# Reading a minibinder interface on a phosphatase domain

A phenylalanine in a surface loop is the most distinctive feature of this site, and both helices of our 70-residue minibinder gather around its ring. It belongs to the target, a protein containing a tyrosine-specific protein phosphatase domain. All structures and binding effects here are computed, not measured.

Target sequence: MSDNIISIIDLNSNLDETYERLKPKKHNIYWNVLDCYSVQDYKPITNNALLIRMLEPIRGNKCYDLDIKNINLYKEVVCIRCDDIEKQIQEQTILFNDNHAKQIQTTLYNNYDEIVVHCNAGISRSAGIMLAVAEYLNDTEMIDYINKCGFYMPNRYITKVLLNTLNKEVK

Starting binder: NETEKKFEKVLSSLKFRSEVFLEKLQEKFLYAESDDSYEEKIQKVADAMKNFFAAFFKQNKKVIDDYFAQ

In silico complex, binder last:
Amino acid sequence: MSDNIISIIDLNSNLDETYERLKPKKHNIYWNVLDCYSVQDYKPITNNALLIRMLEPIRGNKCYDLDIKNINLYKEVVCIRCDDIEKQIQEQTILFNDNHAKQIQTTLYNNYDEIVVHCNAGISRSAGIMLAVAEYLNDTEMIDYINKCGFYMPNRYITKVLLNTLNKEVK
Amino acid sequence: NETEKKFEKVLSSLKFRSEVFLEKLQEKFLYAESDDSYEEKIQKVADAMKNFFAAFFKQNKKVIDDYFAQ
């Protein structure tokens, strides 16, 4: 008991923030966020899995995409090409945009039991995508894990753009 | 063999991810303006890298164990 951490009750709680945390979870998924090497041999857990590939933009004839050994085990694969940036830095860089977000939203109209997202390092772009999905599902355990486990540093701009698109819902 | 190929991919993943993670930590803590002293900034980077390696080895434990068991 000597190592007990005393919790301080936040007496200045923002009611709107509390309300957001109490909203019901929309549904459960299996999920993973992977780097480009790990995704090559990864096998989805279910037979109803989506793979989202966050790939480097193609510049000239250079394509650095690695093959996915188990690509045929996924029900759908979506490829998005953007740089890992949070604002337009240089004219040639590709910022994650509404068209990218709509491609992902359109795929998510189908109900998947599993979502696997990868990028090169499995730290920023793919974690940003998965965080948006977690927030859209109101899966507080998933949100907390992505933010707190120490394994990711989500691209917050990607999360913002995708979540905004997902919340528009209407076709 | 297949066990060796999987282990080589884990090593490539470790090298690549750790380099990127460290670069992002430097941007977040070392180069960012804050009230922290230099020593406090370095400690935050060190703690985050420690947690990263712990999570990485936990995630890849089976592949690593299989390699060293052969």

Each design is compared with the reference, the best binder so far, beginning with the starting sequence.

## Helix 1 and the target's loops

The first substitution is F21→L, where binder F21 rests against target I123, Y152 and M153. Predicted binding goes down relative to the reference. The variant has no reliable modelled position, but we can infer that leucine, though hydrophobic, covers this patch less well than a broad ring.

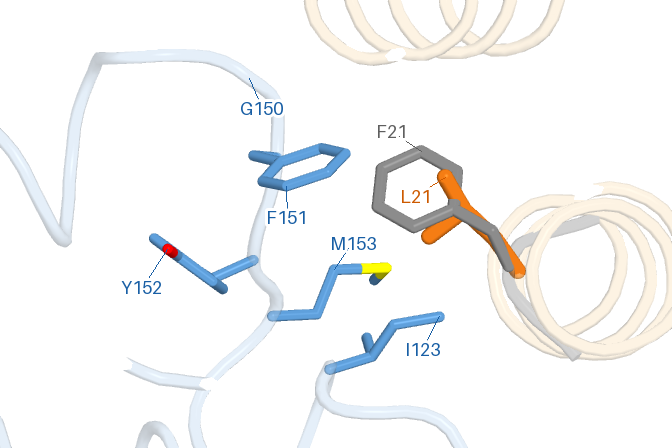
F21→L laid onto the earlier pose near target I123, Y152 and M153, with the old side chain gray, the new one orange and target residues blue. Throughout, dashed lines are the polar contacts of just the one model drawn; the text goes by what most predictions agree on, which may be fewer bonds.

F21→V replaces the same ring with a short, branched side chain. Following this substitution, the binder is predicted to bind more weakly. Its placement is again uncertain, and both results suggest that smaller aliphatic residues cannot span the patch.

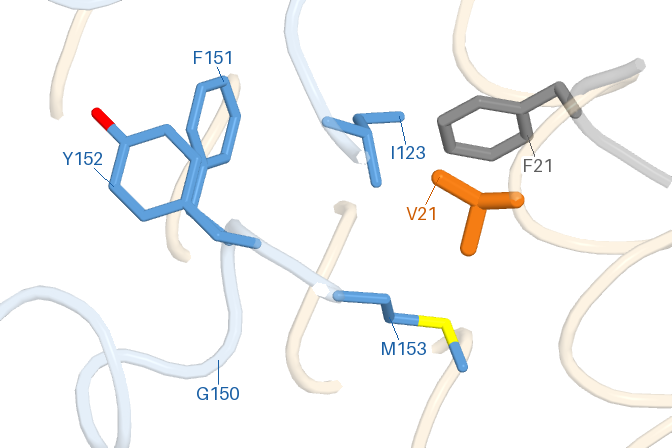
F21→V beside target I123, F151, Y152 and M153.

Next comes R17→W + K24→Y + F52→E. Binder R17 touches target D35 and F151 and hydrogen bonds to the backbone of A121 and G122. Binder K24 forms a salt bridge with target D84, while binder F52 leans on target F151, our loop phenylalanine. The predicted grip loosens sharply, and no dependable pose emerges. Losing polar partners or putting charge against a ring could each contribute.

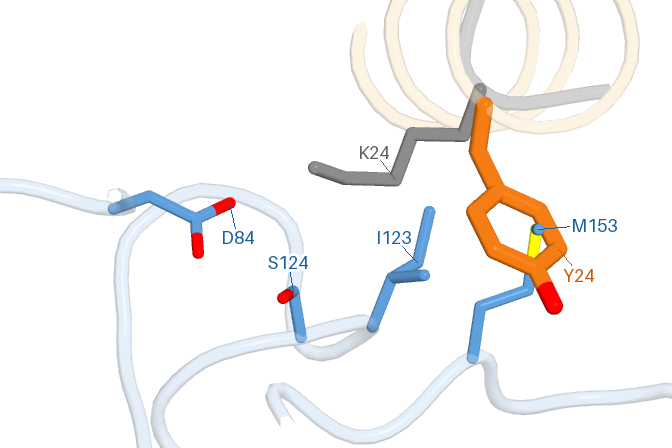
K24→Y laid onto the earlier pose, with target D84, I123, S124 and M153.

E2→W alters a binder residue with no lasting target contact. If we introduce it, we see steady predicted binding, so the reference stays. The tryptophan finds no stable partner either, which probably explains why its size adds nothing.

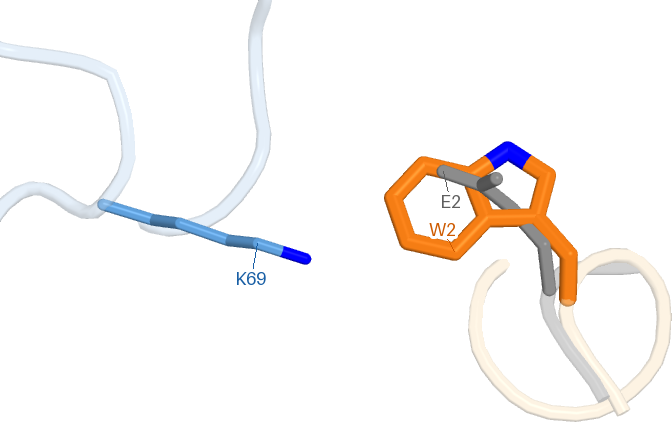
E2→W with target K69, the old binder laid onto the new pose.

F16→I replaces a binder ring that lies against target C36, Y37, N120 and A121. Predicted binding rises greatly, and this design becomes the reference. Isoleucine keeps those partners except C36, and the binder shifts. Binder S13 gains a hydrogen bond to target S38, and binder R17 gains a salt bridge to target D35 while giving up its bond to A121. A compact side chain plausibly lets the helix settle where its neighbours pair better.

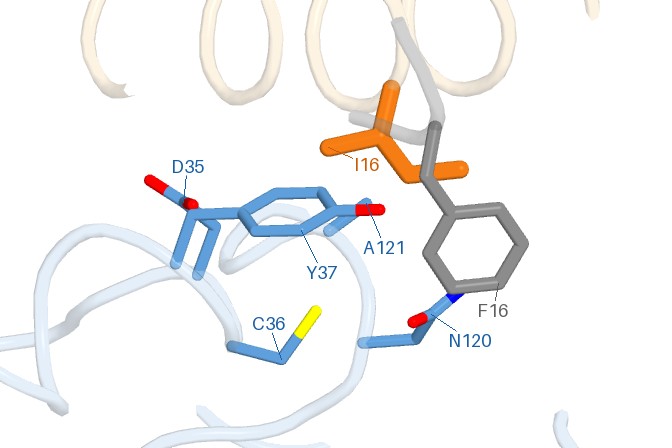
F16→I among target C36, Y37, N120 and A121.

## Helix 2 and the surroundings of target F151

Q59→R lengthens a binder side chain that touches target F151. Following it, the binder is expected to bind more strongly, and we carry R59 forward. Arginine retains target F151, reaches L11 and hydrogen bonds to Y145. Its long stem and hydrogen-bonding tip seem suited to this mixture of hydrocarbon and hydroxyl groups.

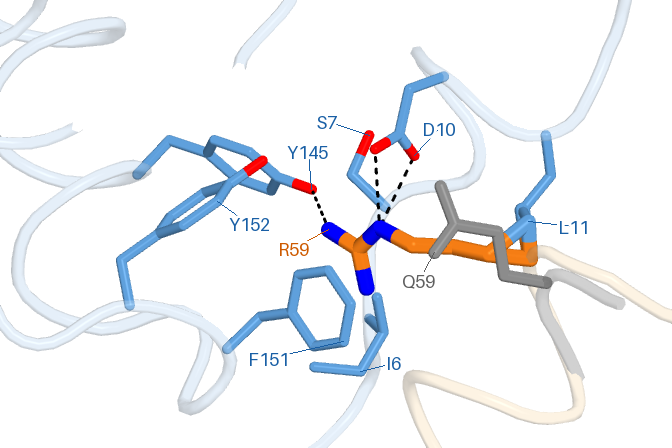
Q59→R with target L11, Y145, F151 and Y152.

Consider I16→H + A55→F + R59→N. Binder I16 meets target Y37, N120 and A121, while binder A55 and R59 share target F151, the arginine also reaching L11 and Y145. The modelled grip loosens greatly. Histidine hydrogen bonds to target N120 but leaves Y37, phenylalanine contacts target Y145, C149 and F151, and asparagine only grazes F151. Losses at positions 16 and 59 may outweigh the new packing, although we cannot separate the effects.

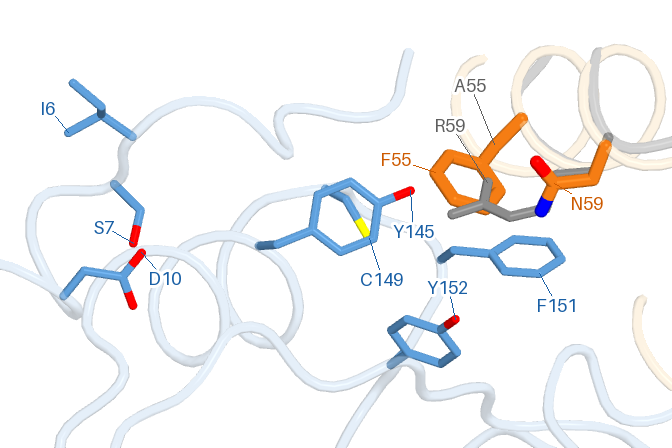
R59→N + A55→F near target Y145, C149 and F151.

In L25→A + F29→Y + A55→I, binder L25 starts against target M153, binder F29 has no steady partner, and binder A55 touches target F151. If we introduce all three, we see tighter predicted binding, and they enter the reference together. Alanine now just brushes target M153, tyrosine stays unengaged, and isoleucine sits against target F151. Binder N51 also gains a hydrogen bond to the backbone of target C149. Fuller coverage of F151 is a reasonable explanation, but no design isolates it.

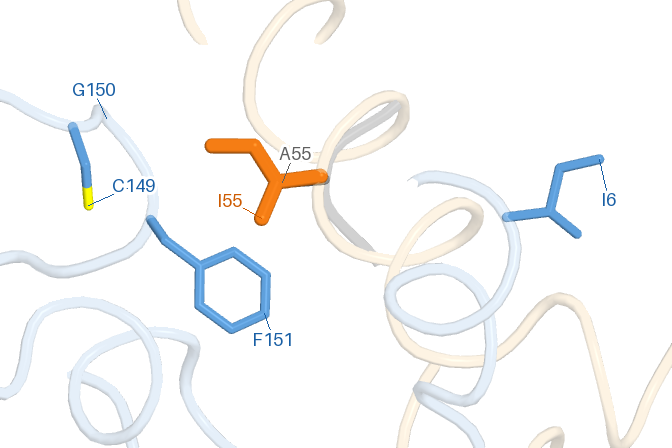
A55→I beside target C149, G150 and F151.

N51→L removes the binder amide that bonds to target C149. Predicted binding is flat against the reference, which keeps N51. Leucine lies against target G150, as binder I55 now does, so added packing may offset the lost hydrogen bond.

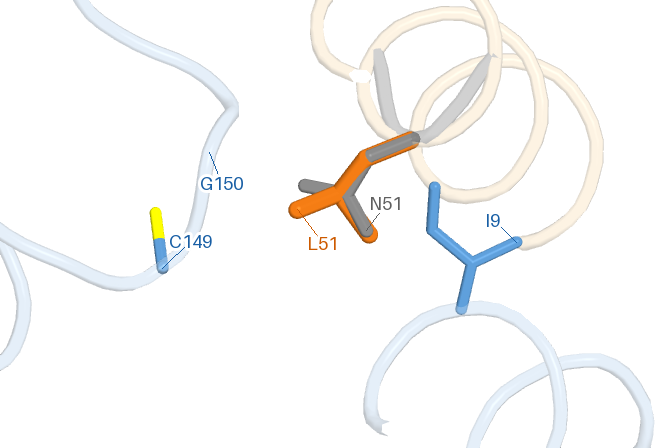
N51→L near target C149 and G150, the old binder laid onto the new pose.

## Around target D35, A121 and I123

R17→G + F52→D + I55→L changes binder residues that all touch target F151. In this reference, the arginine also pairs with target D35, contacts I123 and bonds to the backbone of V33 and G122. Following these substitutions, the binder is predicted to bind far more weakly. It cannot be placed with confidence. Glycine may destabilize the helix, and aspartate is a poor partner for an aromatic face. Notice that both designs with an acid at position 52 fare badly, though both also change position 17.

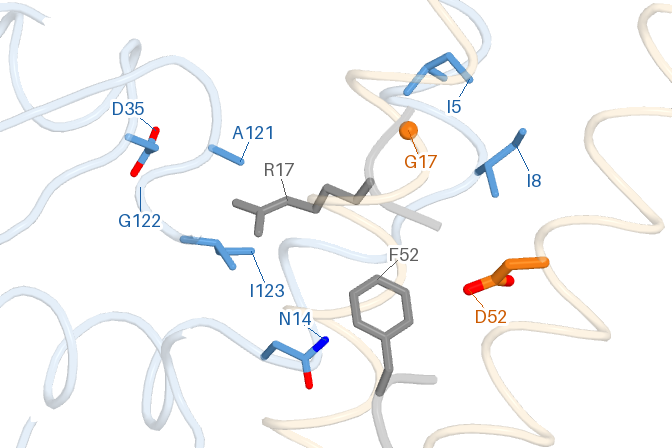
R17→G + F52→D with target D35, A121, G122 and I123.

I16→Y puts a ring where the binder's isoleucine meets target Y37, N120 and A121. The predicted grip loosens. Tyrosine touches target C36 and N120 but loses Y37 and A121. Together with the phenylalanine result, this suggests that the spot accommodates a branched aliphatic group better than a ring.

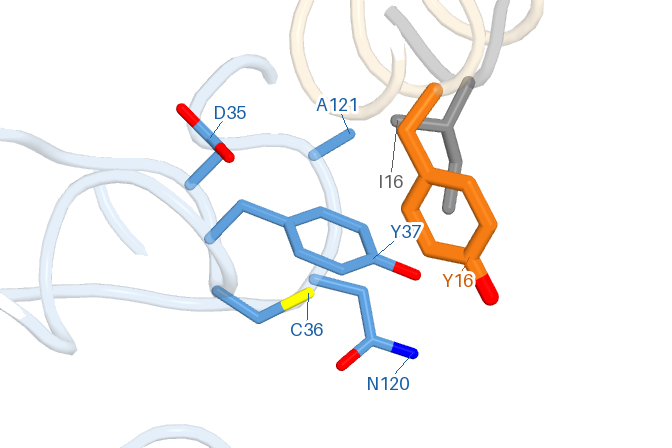
I16→Y among target C36, Y37, N120 and A121.

R17→V, on its own, removes the binder's salt bridge to target D35 and its bonds to the V33 and G122 backbone. If we introduce it, we see about the same predicted binding, and R17 stays. Valine nestles against target D35, A121 and I123. Packing apparently compensates for polar interactions, whose benefit is always reduced by the cost of shedding water.

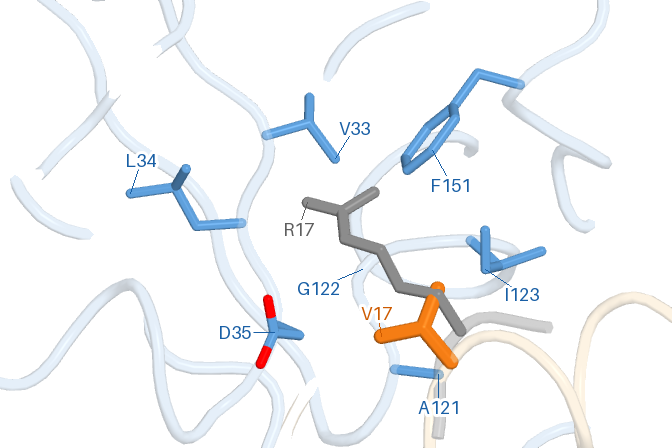
R17→V with target V33, D35, A121, G122 and I123.

V20→H changes a binder residue resting on target A121 and I123. Computed binding is level with the reference, so we keep valine. Histidine preserves both contacts and adds a hydrogen bond to target D84, which may merely replace bonds to water.

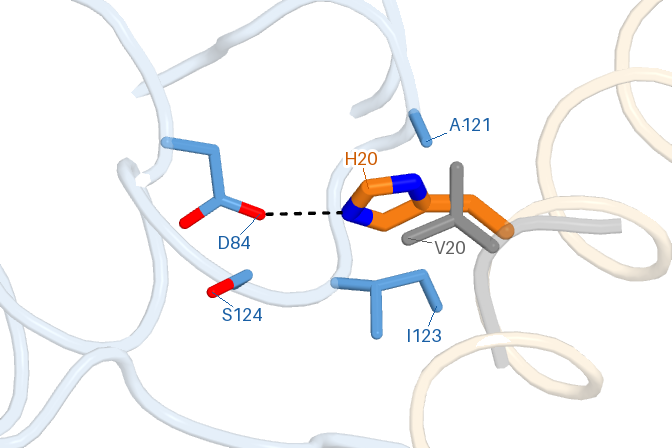
V20→H near target D84, A121 and I123.

## The edges near target Y37 and L11

In S13→Y + K58→I + K62→T, binder S13 initially hydrogen bonds to target D35 and S38, binder K58 touches target L11, and binder K62 has no persistent contact. The variant's predicted grip loosens markedly. Tyrosine presses against target D35, Y37 and S38 without serine's bonds, isoleucine only skims target L15, and threonine remains unengaged. Binder R17 also loses its bond to target G122. Crowding at position 13 is a plausible cause, but removing lysines near an acidic target surface could matter too.

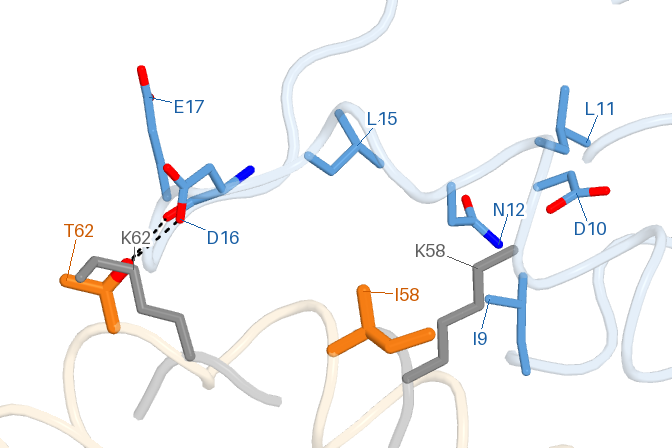
K58→I + K62→T with target L11, L15, D16 and E17.

S12→V alters a binder residue lying against target Y37. If we introduce it, we see steady predicted binding, and serine stays. Valine touches the same ring and finds no further partner, suggesting that either small residue suffices.

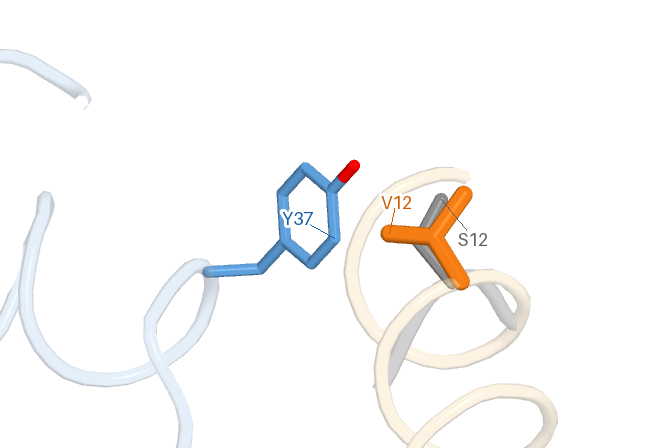
S12→V beside target Y37.

## The interface as a whole

The best design carries F16→I + L25→A + F29→Y + A55→I + Q59→R and is predicted to bind far more strongly than the start.

Its sequence: NETEKKFEKVLSSLKIRSEVFLEKAQEKYLYAESDDSYEEKIQKVADAMKNFFAIFFKRNKKVIDDYFAQ

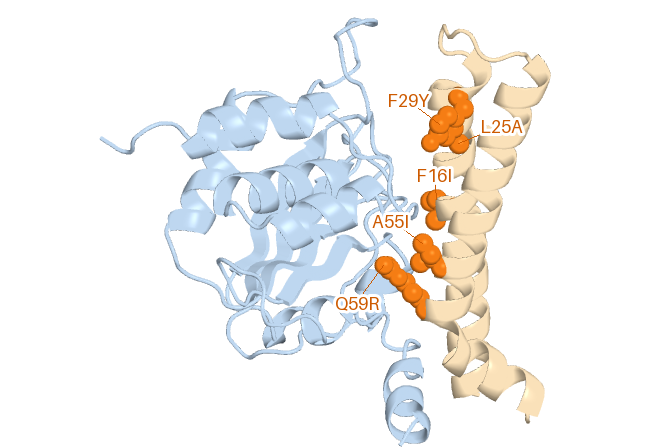
The final complex, with the target pale blue, the binder pale orange and side chains that differ from the start as orange spheres.

On binder helix 1, the predictions favor isoleucine over an aromatic ring at position 16, facing target Y37, N120 and A121. At position 21 the preference reverses, with phenylalanine favored over leucine or valine against target I123, Y152 and M153. The best model also keeps a small hydrogen-bonding residue at binder position 13 and lysines at 9 and 24, which pair with target D41 and D84, though none of these is tested alone.

On helix 2, the predictions favor arginine at 59, which reaches target L11, Y145 and Y152 in the final model. With less certainty, they favor hydrophobic binder residues at 52, 55 and 56 around target F151. Binder positions 12, 17, 20 and 51 each tolerate an alternative without predicted gain. The combined substitutions suggest avoiding an acid at 52, bulk at 13 and a short side chain at 59.